The target is N-acylglucosamine-6-phosphate 2-epimerase from Thermotogae.

Target sequence: MLNFHELLSSEKPLLIVSLPENSLDYARAAIDNGADAIKLHVNLKHRVTGQIHTSWKAIKSEVEKIKELNCCMGIVPGTETMASPSEIKEMEDSGFSFFDVYIDYAPLYLLNSNMAKMLALNYTYELYMVKHLVLIGADAVEVSIINPSDYGKPLTLLDITKYKEILSMTELPAFVPTQKKISSTECERLLEMGFRGIIIGPIVTGVNLRDFSKAVREYGKVIHG

Starting nanobody binder, numbered sequentially like the target: QVQLVESGGGSVQAGGSLRLSCAASGSTSSIAEYGWFRQAPGKEREGVAALIPVLNAPYYANSVKGRFTVSLDNAKNTVYLQMNSLKPEDTALYYCAAGDSFFEFFIRRSDFQYWGQGTQVTVSA

Co-folded model of the target and the binder:
Amino acid sequence: MLNFHELLSSEKPLLIVSLPENSLDYARAAIDNGADAIKLHVNLKHRVTGQIHTSWKAIKSEVEKIKELNCCMGIVPGTETMASPSEIKEMEDSGFSFFDVYIDYAPLYLLNSNMAKMLALNYTYELYMVKHLVLIGADAVEVSIINPSDYGKPLTLLDITKYKEILSMTELPAFVPTQKKISSTECERLLEMGFRGIIIGPIVTGVNLRDFSKAVREYGKVIHG
Amino acid sequence: QVQLVESGGGSVQAGGSLRLSCAASGSTSSIAEYGWFRQAPGKEREGVAALIPVLNAPYYANSVKGRFTVSLDNAKNTVYLQMNSLKPEDTALYYCAAGDSFFEFFIRRSDFQYWGQGTQVTVSA
Repeated sequence: MLNFHELLSSEKPLLIVSLPENSLDYARAAIDNGADAIKLHVNLKHRVTGQIHTSWKAIKSEVEKIKELNCCMGIVPGTETMASPSEIKEMEDSGFSFFDVYIDYAPLYLLNSNMAKMLALNYTYELYMVKHLVLIGADAVEVSIINPSDYGKPLTLLDITKYKEILSMTELPAFVPTQKKISSTECERLLEMGFRGIIIGPIVTGVNLRDFSKAVREYGKVIHG
Repeated sequence: QVQLVESGGGSVQAGGSLRLSCAASGSTSSIAEYGWFRQAPGKEREGVAALIPVLNAPYYANSVKGRFTVSLDNAKNTVYLQMNSLKPEDTALYYCAAGDSFFEFFIRRSDFQYWGQGTQVTVSA
């Protein structure tokens, strides 16, 4: 099993799969169908009630089961509510090799972690901000620049233009999340442009286990193919 | 520019069923998320269910999970809330809501811009 730094050093394009649920079933399905790394999420707000329902404390025991898969694991430790420094240390000790955060929510103590640092821009930032990420300790960039009102819509030439702009401004490994409804064929084009990999999530995988498994297999075939 | 009209409310005895409907009109292609909310007298409005068409995914508050089902008829631009095994504590004014954006991983709750007038549901013991 390769940790995230080791994956970044390989020559092959990478598929990272965001899990709809922090469970062994979804983790196993992702790995079995071609994911190079999986990404778990904590401190999410329940869509209906708005209350935090996926704390680190709540998922620790399930993470121990997922760890037995010997896969590369990443974690989103929060946004408005962020995992504490002690919780970040526990995540390190539980086998997570990278975290993924929007920089506007990321407190400075995250820089103290031994995990690899995937830093995400959001659509409200000017693209040139990517130039500065290496100096603050980023190991990778998540190019999460789509306005939420455009989630699920097809890629446009404007999106491609912005993606190329980011690639021209950084030497960091850059990953495109499927915030637009990016087909597996379109992923090939993004990799040819120079992106290090693709992060797929519910917009292209759906949320039920069967649809998720089929989507991971489809994208894995194309990305690794 | 989206209008939402609820219907299907009424009175029912505990254990009964009701089906609420919410017809959407106007710029409905811009709708990214539907929600059902309720407000009992003297209480704050609370979320009951949500549906994100792009994800084909329904979501429920714990208090109604297993009893309520949200669904969407795209051809009619109508969202439904099927309420089974109703309890007196389900008595409330039920609102349909819609928003023009959503967050993929529920990092924060989406804001809903459009709201219906509400339909009353009363469940007697």

All structures and binding effects here are model predictions, so experiments might show something different.

What is the best estimate of how the binder substitutions I52V and Y59D affect binding? They strengthen it, by this estimate. Both sit in CDR2, against the target's R47. The smaller V52 keeps the contact that isoleucine makes, while D59 keeps the tyrosine's contact and adds a salt bridge to that arginine. The charge pairing is a plausible source of the gain, though the substitutions are not tested separately. Both carry forward into the incumbent, the best design so far.

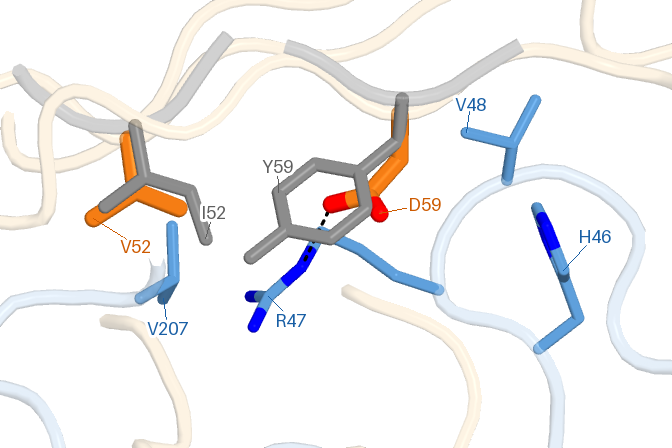
Binder substitutions Y59D and I52V beside target H46, R47, V48 and V207, with old side chains gray, new ones orange and target residues blue. Dashes in these pictures mark polar contacts in a single prediction; the discussion ignores those that don't recur across predictions.

Do S101F and R109S, both in CDR3, strengthen binding? No, predicted binding gets far weaker. In the incumbent, S101 rests against target P148 and S149, while R109 hydrogen-bonds to the backbone of target V48 and touches T49 and G50. The variant cannot be placed reliably, so its contacts are unknown. A rigid ring may fit poorly at 101, or serine may be too short to replace the arginine. Neither is kept.

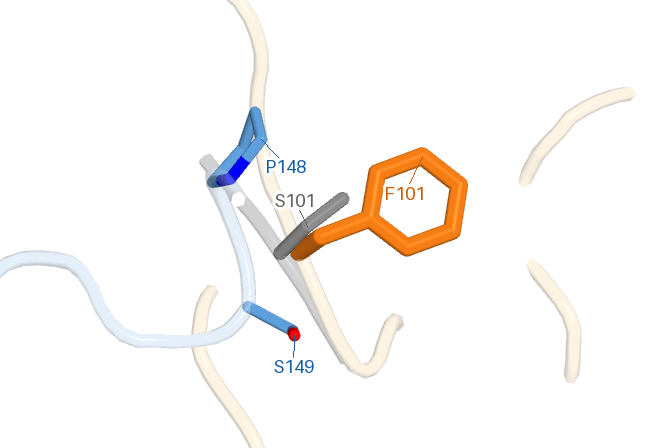
S101F near target P148 and S149, with the variant laid onto the incumbent's pose.

Could D100R with F102Y boost affinity? No, the pair is predicted to reduce it sharply. Binder position 100 only grazes target S149, before and after. At binder position 102, tyrosine keeps the contact with target Y151 and adds a hydrogen bond to its backbone, but loses target I203. Binder I107 also parts from the target's Y102. The new bond may be poor compensation for lost hydrophobic packing, and the charge reversal could matter too. The incumbent stays.

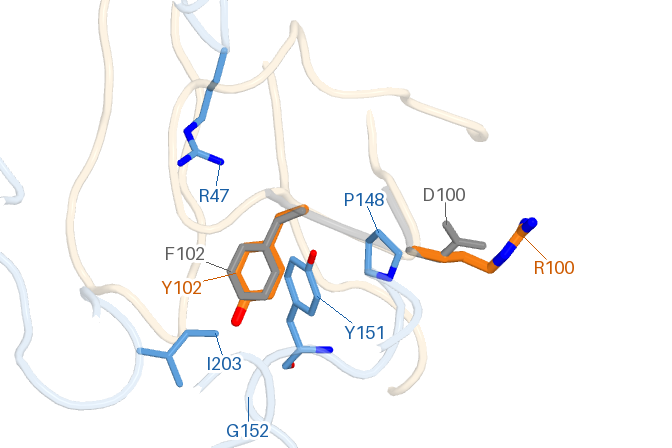
F102Y and D100R with target R47, P148, Y151, G152 and I203.

Would you expect S101M and F103W to strengthen, weaken or preserve binding? They preserve it, by this estimate. M101 lies against target P148 and S149 as serine does. W103 keeps the phenylalanine's contact with target P148 and its backbone hydrogen bond to target R47. These CDR3 positions seem to have room for larger side chains, but the added bulk finds no new partners. The incumbent is unchanged.

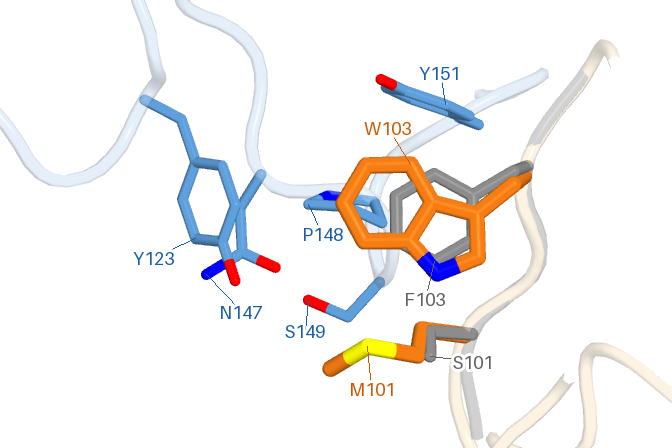
F103W and S101M with target Y123, N147, P148, S149 and Y151.

Does the combination of E33D and E104K tighten binding? No, modelled binding is much weaker, with no dependable pose. The incumbent's E33, in CDR1, forms a salt bridge with target R47. Its E104 lies along target G201, P202 and I203 and hydrogen-bonds to the I203 backbone. Aspartate shortens the reach at 33, and lysine cannot accept a hydrogen bond as glutamate can, so either could be responsible. Both are dropped.

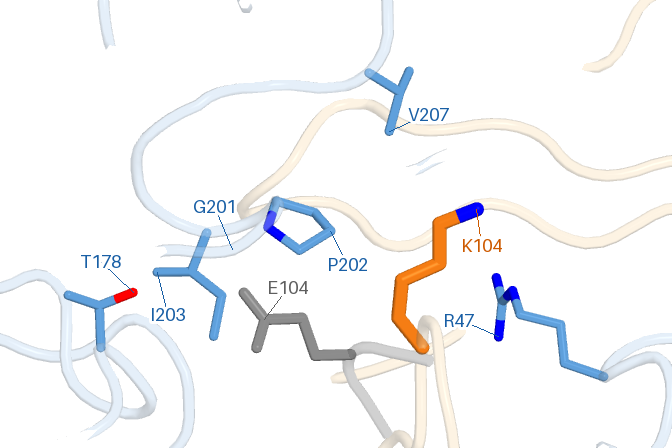
E104K with target R47, T178, G201, P202, I203 and V207.

Could A50S and R108S raise affinity? No, predicted affinity stays about level. Binder A50 packs against target R47, whereas serine only brushes R47 and V48. Binder position 108 hardly reaches target K45 and E80 with either side chain. Elsewhere, binder F106 gains a contact with target H53, and binder E33 loses its salt bridge to R47. These shifts may offset one another, or each may matter little. The incumbent holds.

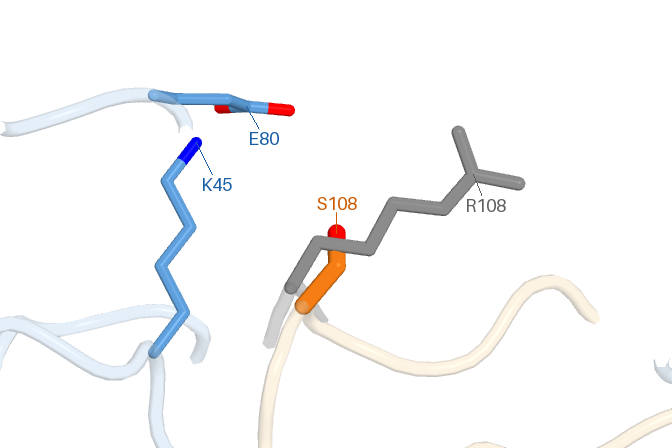
R108S beside target K45 and E80.

How are D59Y and F106G estimated to change binding? They weaken it greatly, by this estimate, and leave the pose uncertain. Restoring tyrosine at 59 removes the charge that pairs with target R47. The incumbent's F106 packs against target L44, H46 and R47, and its backbone hydrogen-bonds to that of K45. Glycine removes the side chain and may loosen CDR3. Since the starting design binds in the model with Y59, glycine is the stronger suspect. Neither carries forward.

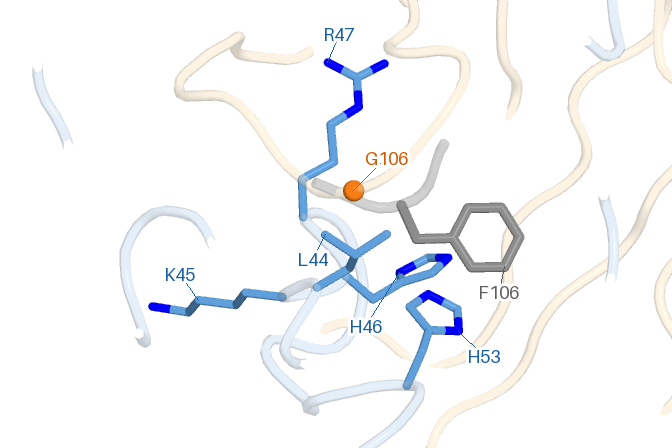
F106G with target L44, K45, H46, R47 and H53.

Do F103Y and F106L strengthen binding? Yes, predicted binding is stronger. Y103 preserves the backbone hydrogen bond to target R47 and the contact with P148. L106 keeps the backbone bond to target K45 and packs against K45 and R47, giving up L44 and H46. Binder F105 now also reaches target L19, while binder D59 trades its R47 salt bridge for contact with target V48. The loop may settle better with leucine, although neither substitution can be credited alone. Both join the incumbent.

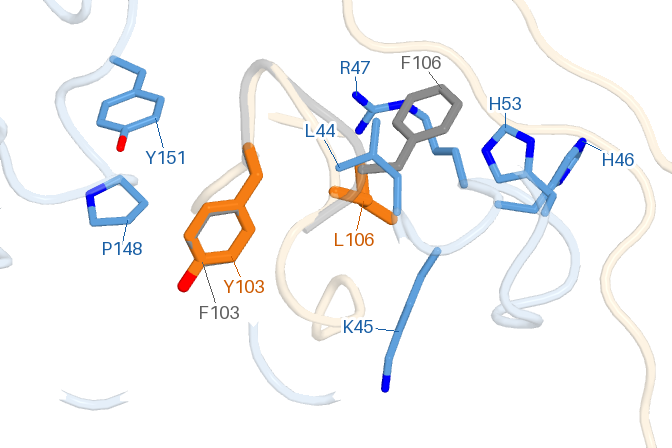
F106L and F103Y with target L44, K45, H46, R47, H53, P148 and Y151.

Could L55I with L106E boost affinity? No, the pair likely reduces it in the model. I55, in CDR2, touches target P202 and I203 just as leucine does. E106 keeps the leucine's contacts and adds a salt bridge to target R47. Binder Y60 gains a backbone hydrogen bond to target H46 and binder R109 bonds to the V48 backbone, while binder R108 loses its bond to the target's Y105. These contacts do not readily explain the decline, though taking a carboxylate out of water can cost more than a salt bridge repays. The incumbent remains.

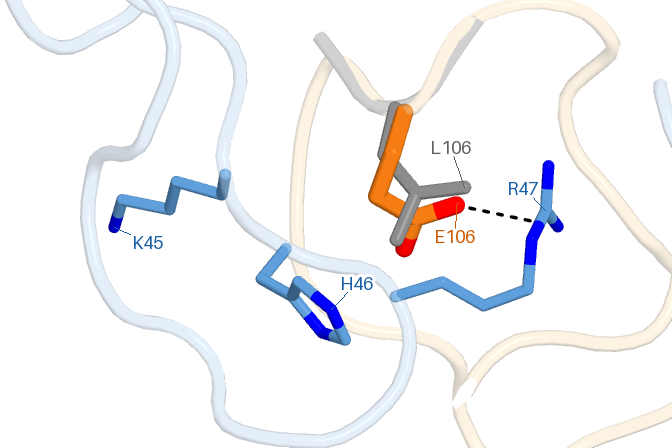
L106E beside target K45, H46 and R47.

What is the estimate when L106E is paired with D59Y? Binding weakens severely, by this estimate, and no trustworthy pose emerges. In the incumbent, D59 touches target V48 and L106 lies against target K45 and R47. E106 retains a pose in the previous step, so the bulky Y59 may add to the trouble here, even though the starting design accommodates it. Both are set aside.

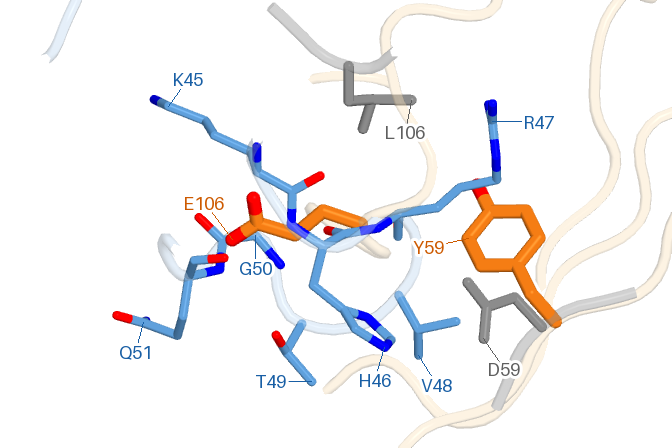
L106E and D59Y near target K45, H46, R47, V48, T49 and G50, with the variant laid onto the incumbent's pose.

Do F105L and I107R strengthen binding? No, computed binding is far weaker. Binder F105 spans target S18, L19, H41, L44 and P202, of which leucine keeps only P202. Binder I107 packs on target T79 and Y102, with a backbone hydrogen bond to T79. Arginine loses T79 and forms salt bridges with the target's D100 and E142, but also comes near its positively charged K39. Binder L106 loses its hold on target K45 and R47, although binder D59 regains its salt bridge. The new charge pairs apparently cannot replace the lost packing. The incumbent stays.

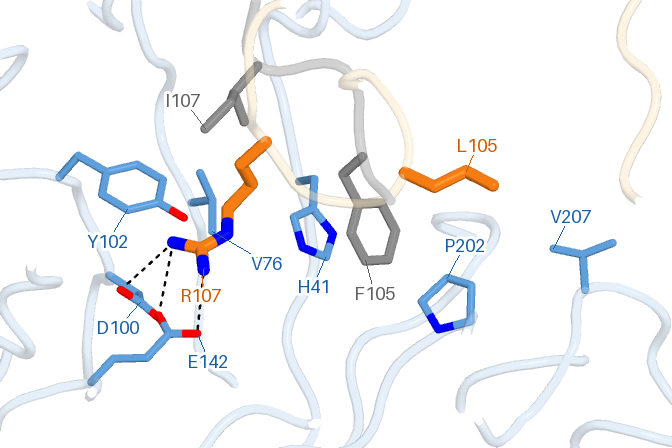
I107R and F105L with target H41, V76, D100, Y102, E142, P202 and V207.

Could Y103R and E104I improve affinity? No, they are predicted to cut it drastically, and the binder has no reliable placement. Arginine replaces a ring that rests on target P148 and brings a positive charge near target R47. Isoleucine cannot make the glutamate's side-chain hydrogen bond to the target's I203 backbone. Either change could unsettle the middle of CDR3, and neither is kept.

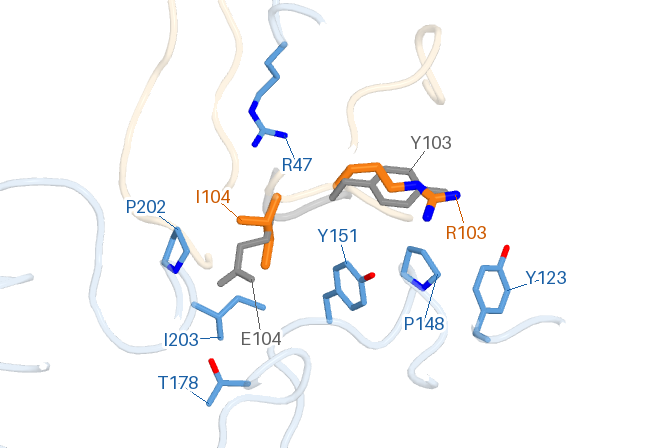
E104I and Y103R with target R47, Y123, P148, Y151, T178, P202 and I203.

Should L55F and R109Y strengthen, weaken or preserve binding? They weaken it substantially, by this estimate. The incumbent's L55 fits against target P202 and I203, and its R109 hydrogen-bonds to the backbone of target T49 and touches G50. With the variant's pose unresolved, the cause is unclear: phenylalanine may crowd its site, or tyrosine may be a poor stand-in for the flexible arginine. The incumbent is retained.

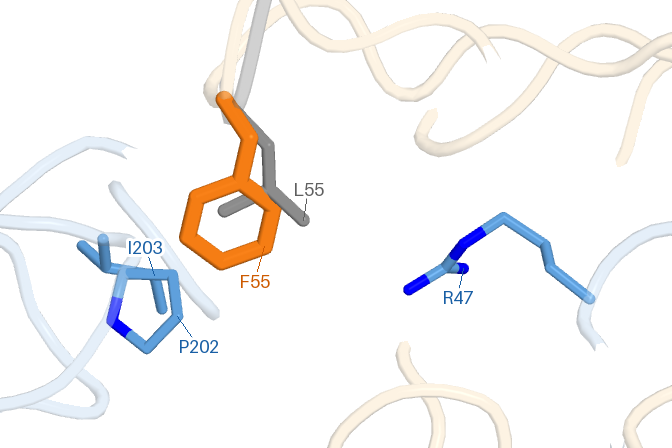
L55F near target R47, P202 and I203, with the variant laid onto the incumbent's pose.

Does F105V with I107L make binding stronger? No, predicted binding gets weaker. V105 keeps target H41 and L44 but no longer reaches S18, L19 or P202. L107 retains the packing and backbone bond with target T79, exchanging the target's Y102 for L44 and V76. Among other shifts, binder L106 loses its packing against target K45. The smaller side chain at 105 probably leaves its pocket underfilled. Both are discarded.

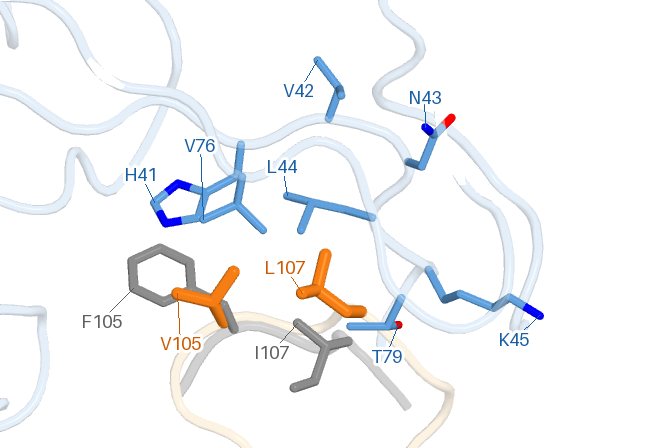
I107L and F105V with target H41, V42, N43, L44, K45, V76 and T79.

Could D59S and F102L boost affinity? No, the model predicts a steep fall and offers no dependable pose. Serine removes the charge of binder D59, which touches target V48. Leucine replaces the ring of binder F102, which contacts target Y151 and I203, and may be unable to span them. The two effects cannot be separated, and the incumbent stands.

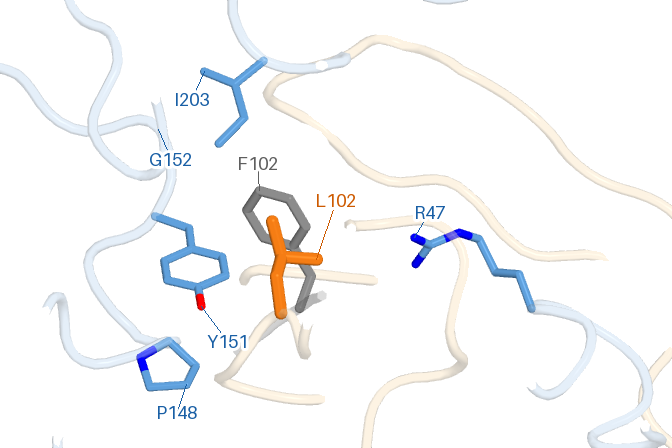
F102L with target R47, P148, Y151, G152 and I203.

What is the best estimate for S101T together with F105V? Binding weakens, by this estimate. T101 keeps the serine's contacts with target P148 and S149, but V105 holds only target H41, and binder L106 again loses its packing against target K45. A decline with valine in different pairings supports the inference that this pocket prefers the large ring. Neither substitution carries forward.

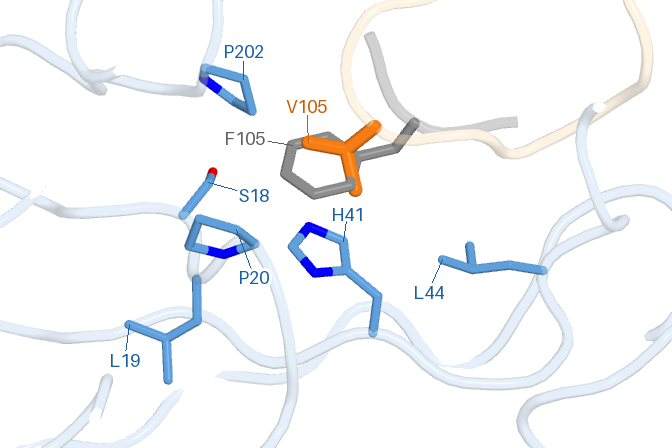
F105V with target S18, L19, P20, H41, L44 and P202.

Do L106F and R109P strengthen binding? No, predicted binding is far weaker. F106 touches only target L44, losing the backbone bond to K45 and the packing on K45 and R47. P109 still meets target G50 but loses the hydrogen bond to T49, and binder I107 parts from the target's Y102. Earlier incumbents accommodate F106, so proline, which restricts the backbone and cannot donate a hydrogen bond, is the likelier cause. The incumbent stays.

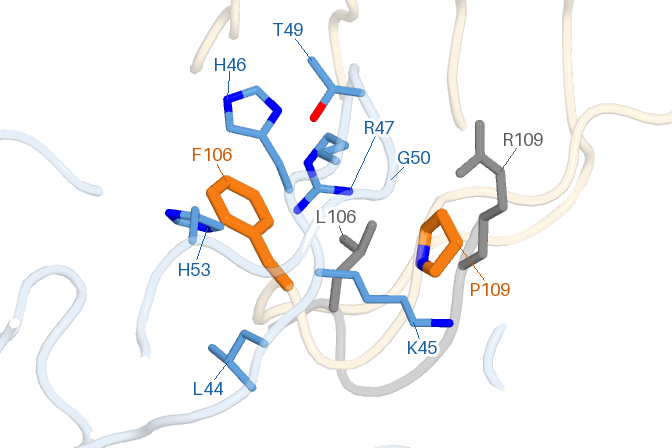
L106F and R109P with target L44, K45, H46, R47, T49, G50 and H53.

Which design comes out best overall? It is the one carrying I52V, Y59D, F103Y and F106L. Its predicted binding is far better than that of the start, and its modelled interface is moderately confident.

Final binder sequence: QVQLVESGGGSVQAGGSLRLSCAASGSTSSIAEYGWFRQAPGKEREGVAALVPVLNAPDYANSVKGRFTVSLDNAKNTVYLQMNSLKPEDTALYYCAAGDSFYEFLIRRSDFQYWGQGTQVTVSA

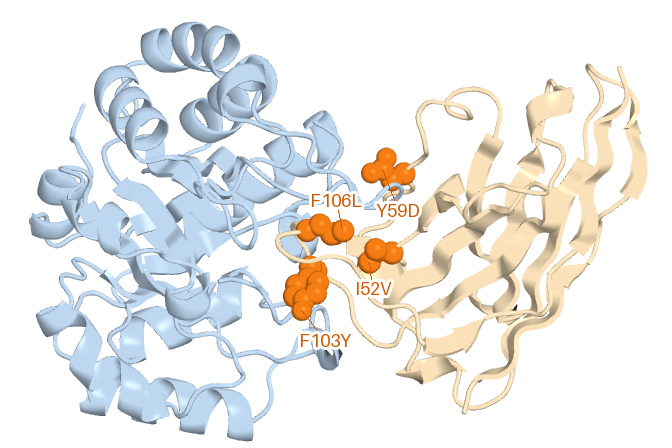
The whole final complex, with the target pale blue, the binder pale orange and side chains that differ from the start as orange spheres.

What does this target want from a binder? The predictions favor a closely packed CDR3, although paired substitutions make each preference an inference. Binder F105 fills the pocket formed by target S18, L19, H41, L44 and P202, and F102 spans target Y151 and I203. An aromatic residue at 103 and leucine at 106 suit the surfaces at target P148 and K45, with backbone bonds to R47 and K45. Binder I107 packs against target T79, while E104 and R109 hydrogen-bond to the target backbone at I203 and T49. Binder position 101 tolerates serine or methionine.

Outside CDR3, the predictions favor binder E33, A50 and V52 around target R47, with D59 nearby and V54 and L55 against target I203. They disfavor shrinking F105, replacing F102, E104 or R109, and putting glycine or glutamate at 106 or arginine at 107. Extra salt bridges do not reliably improve predicted binding, so preserving the packing and backbone hydrogen bonds appears to matter more.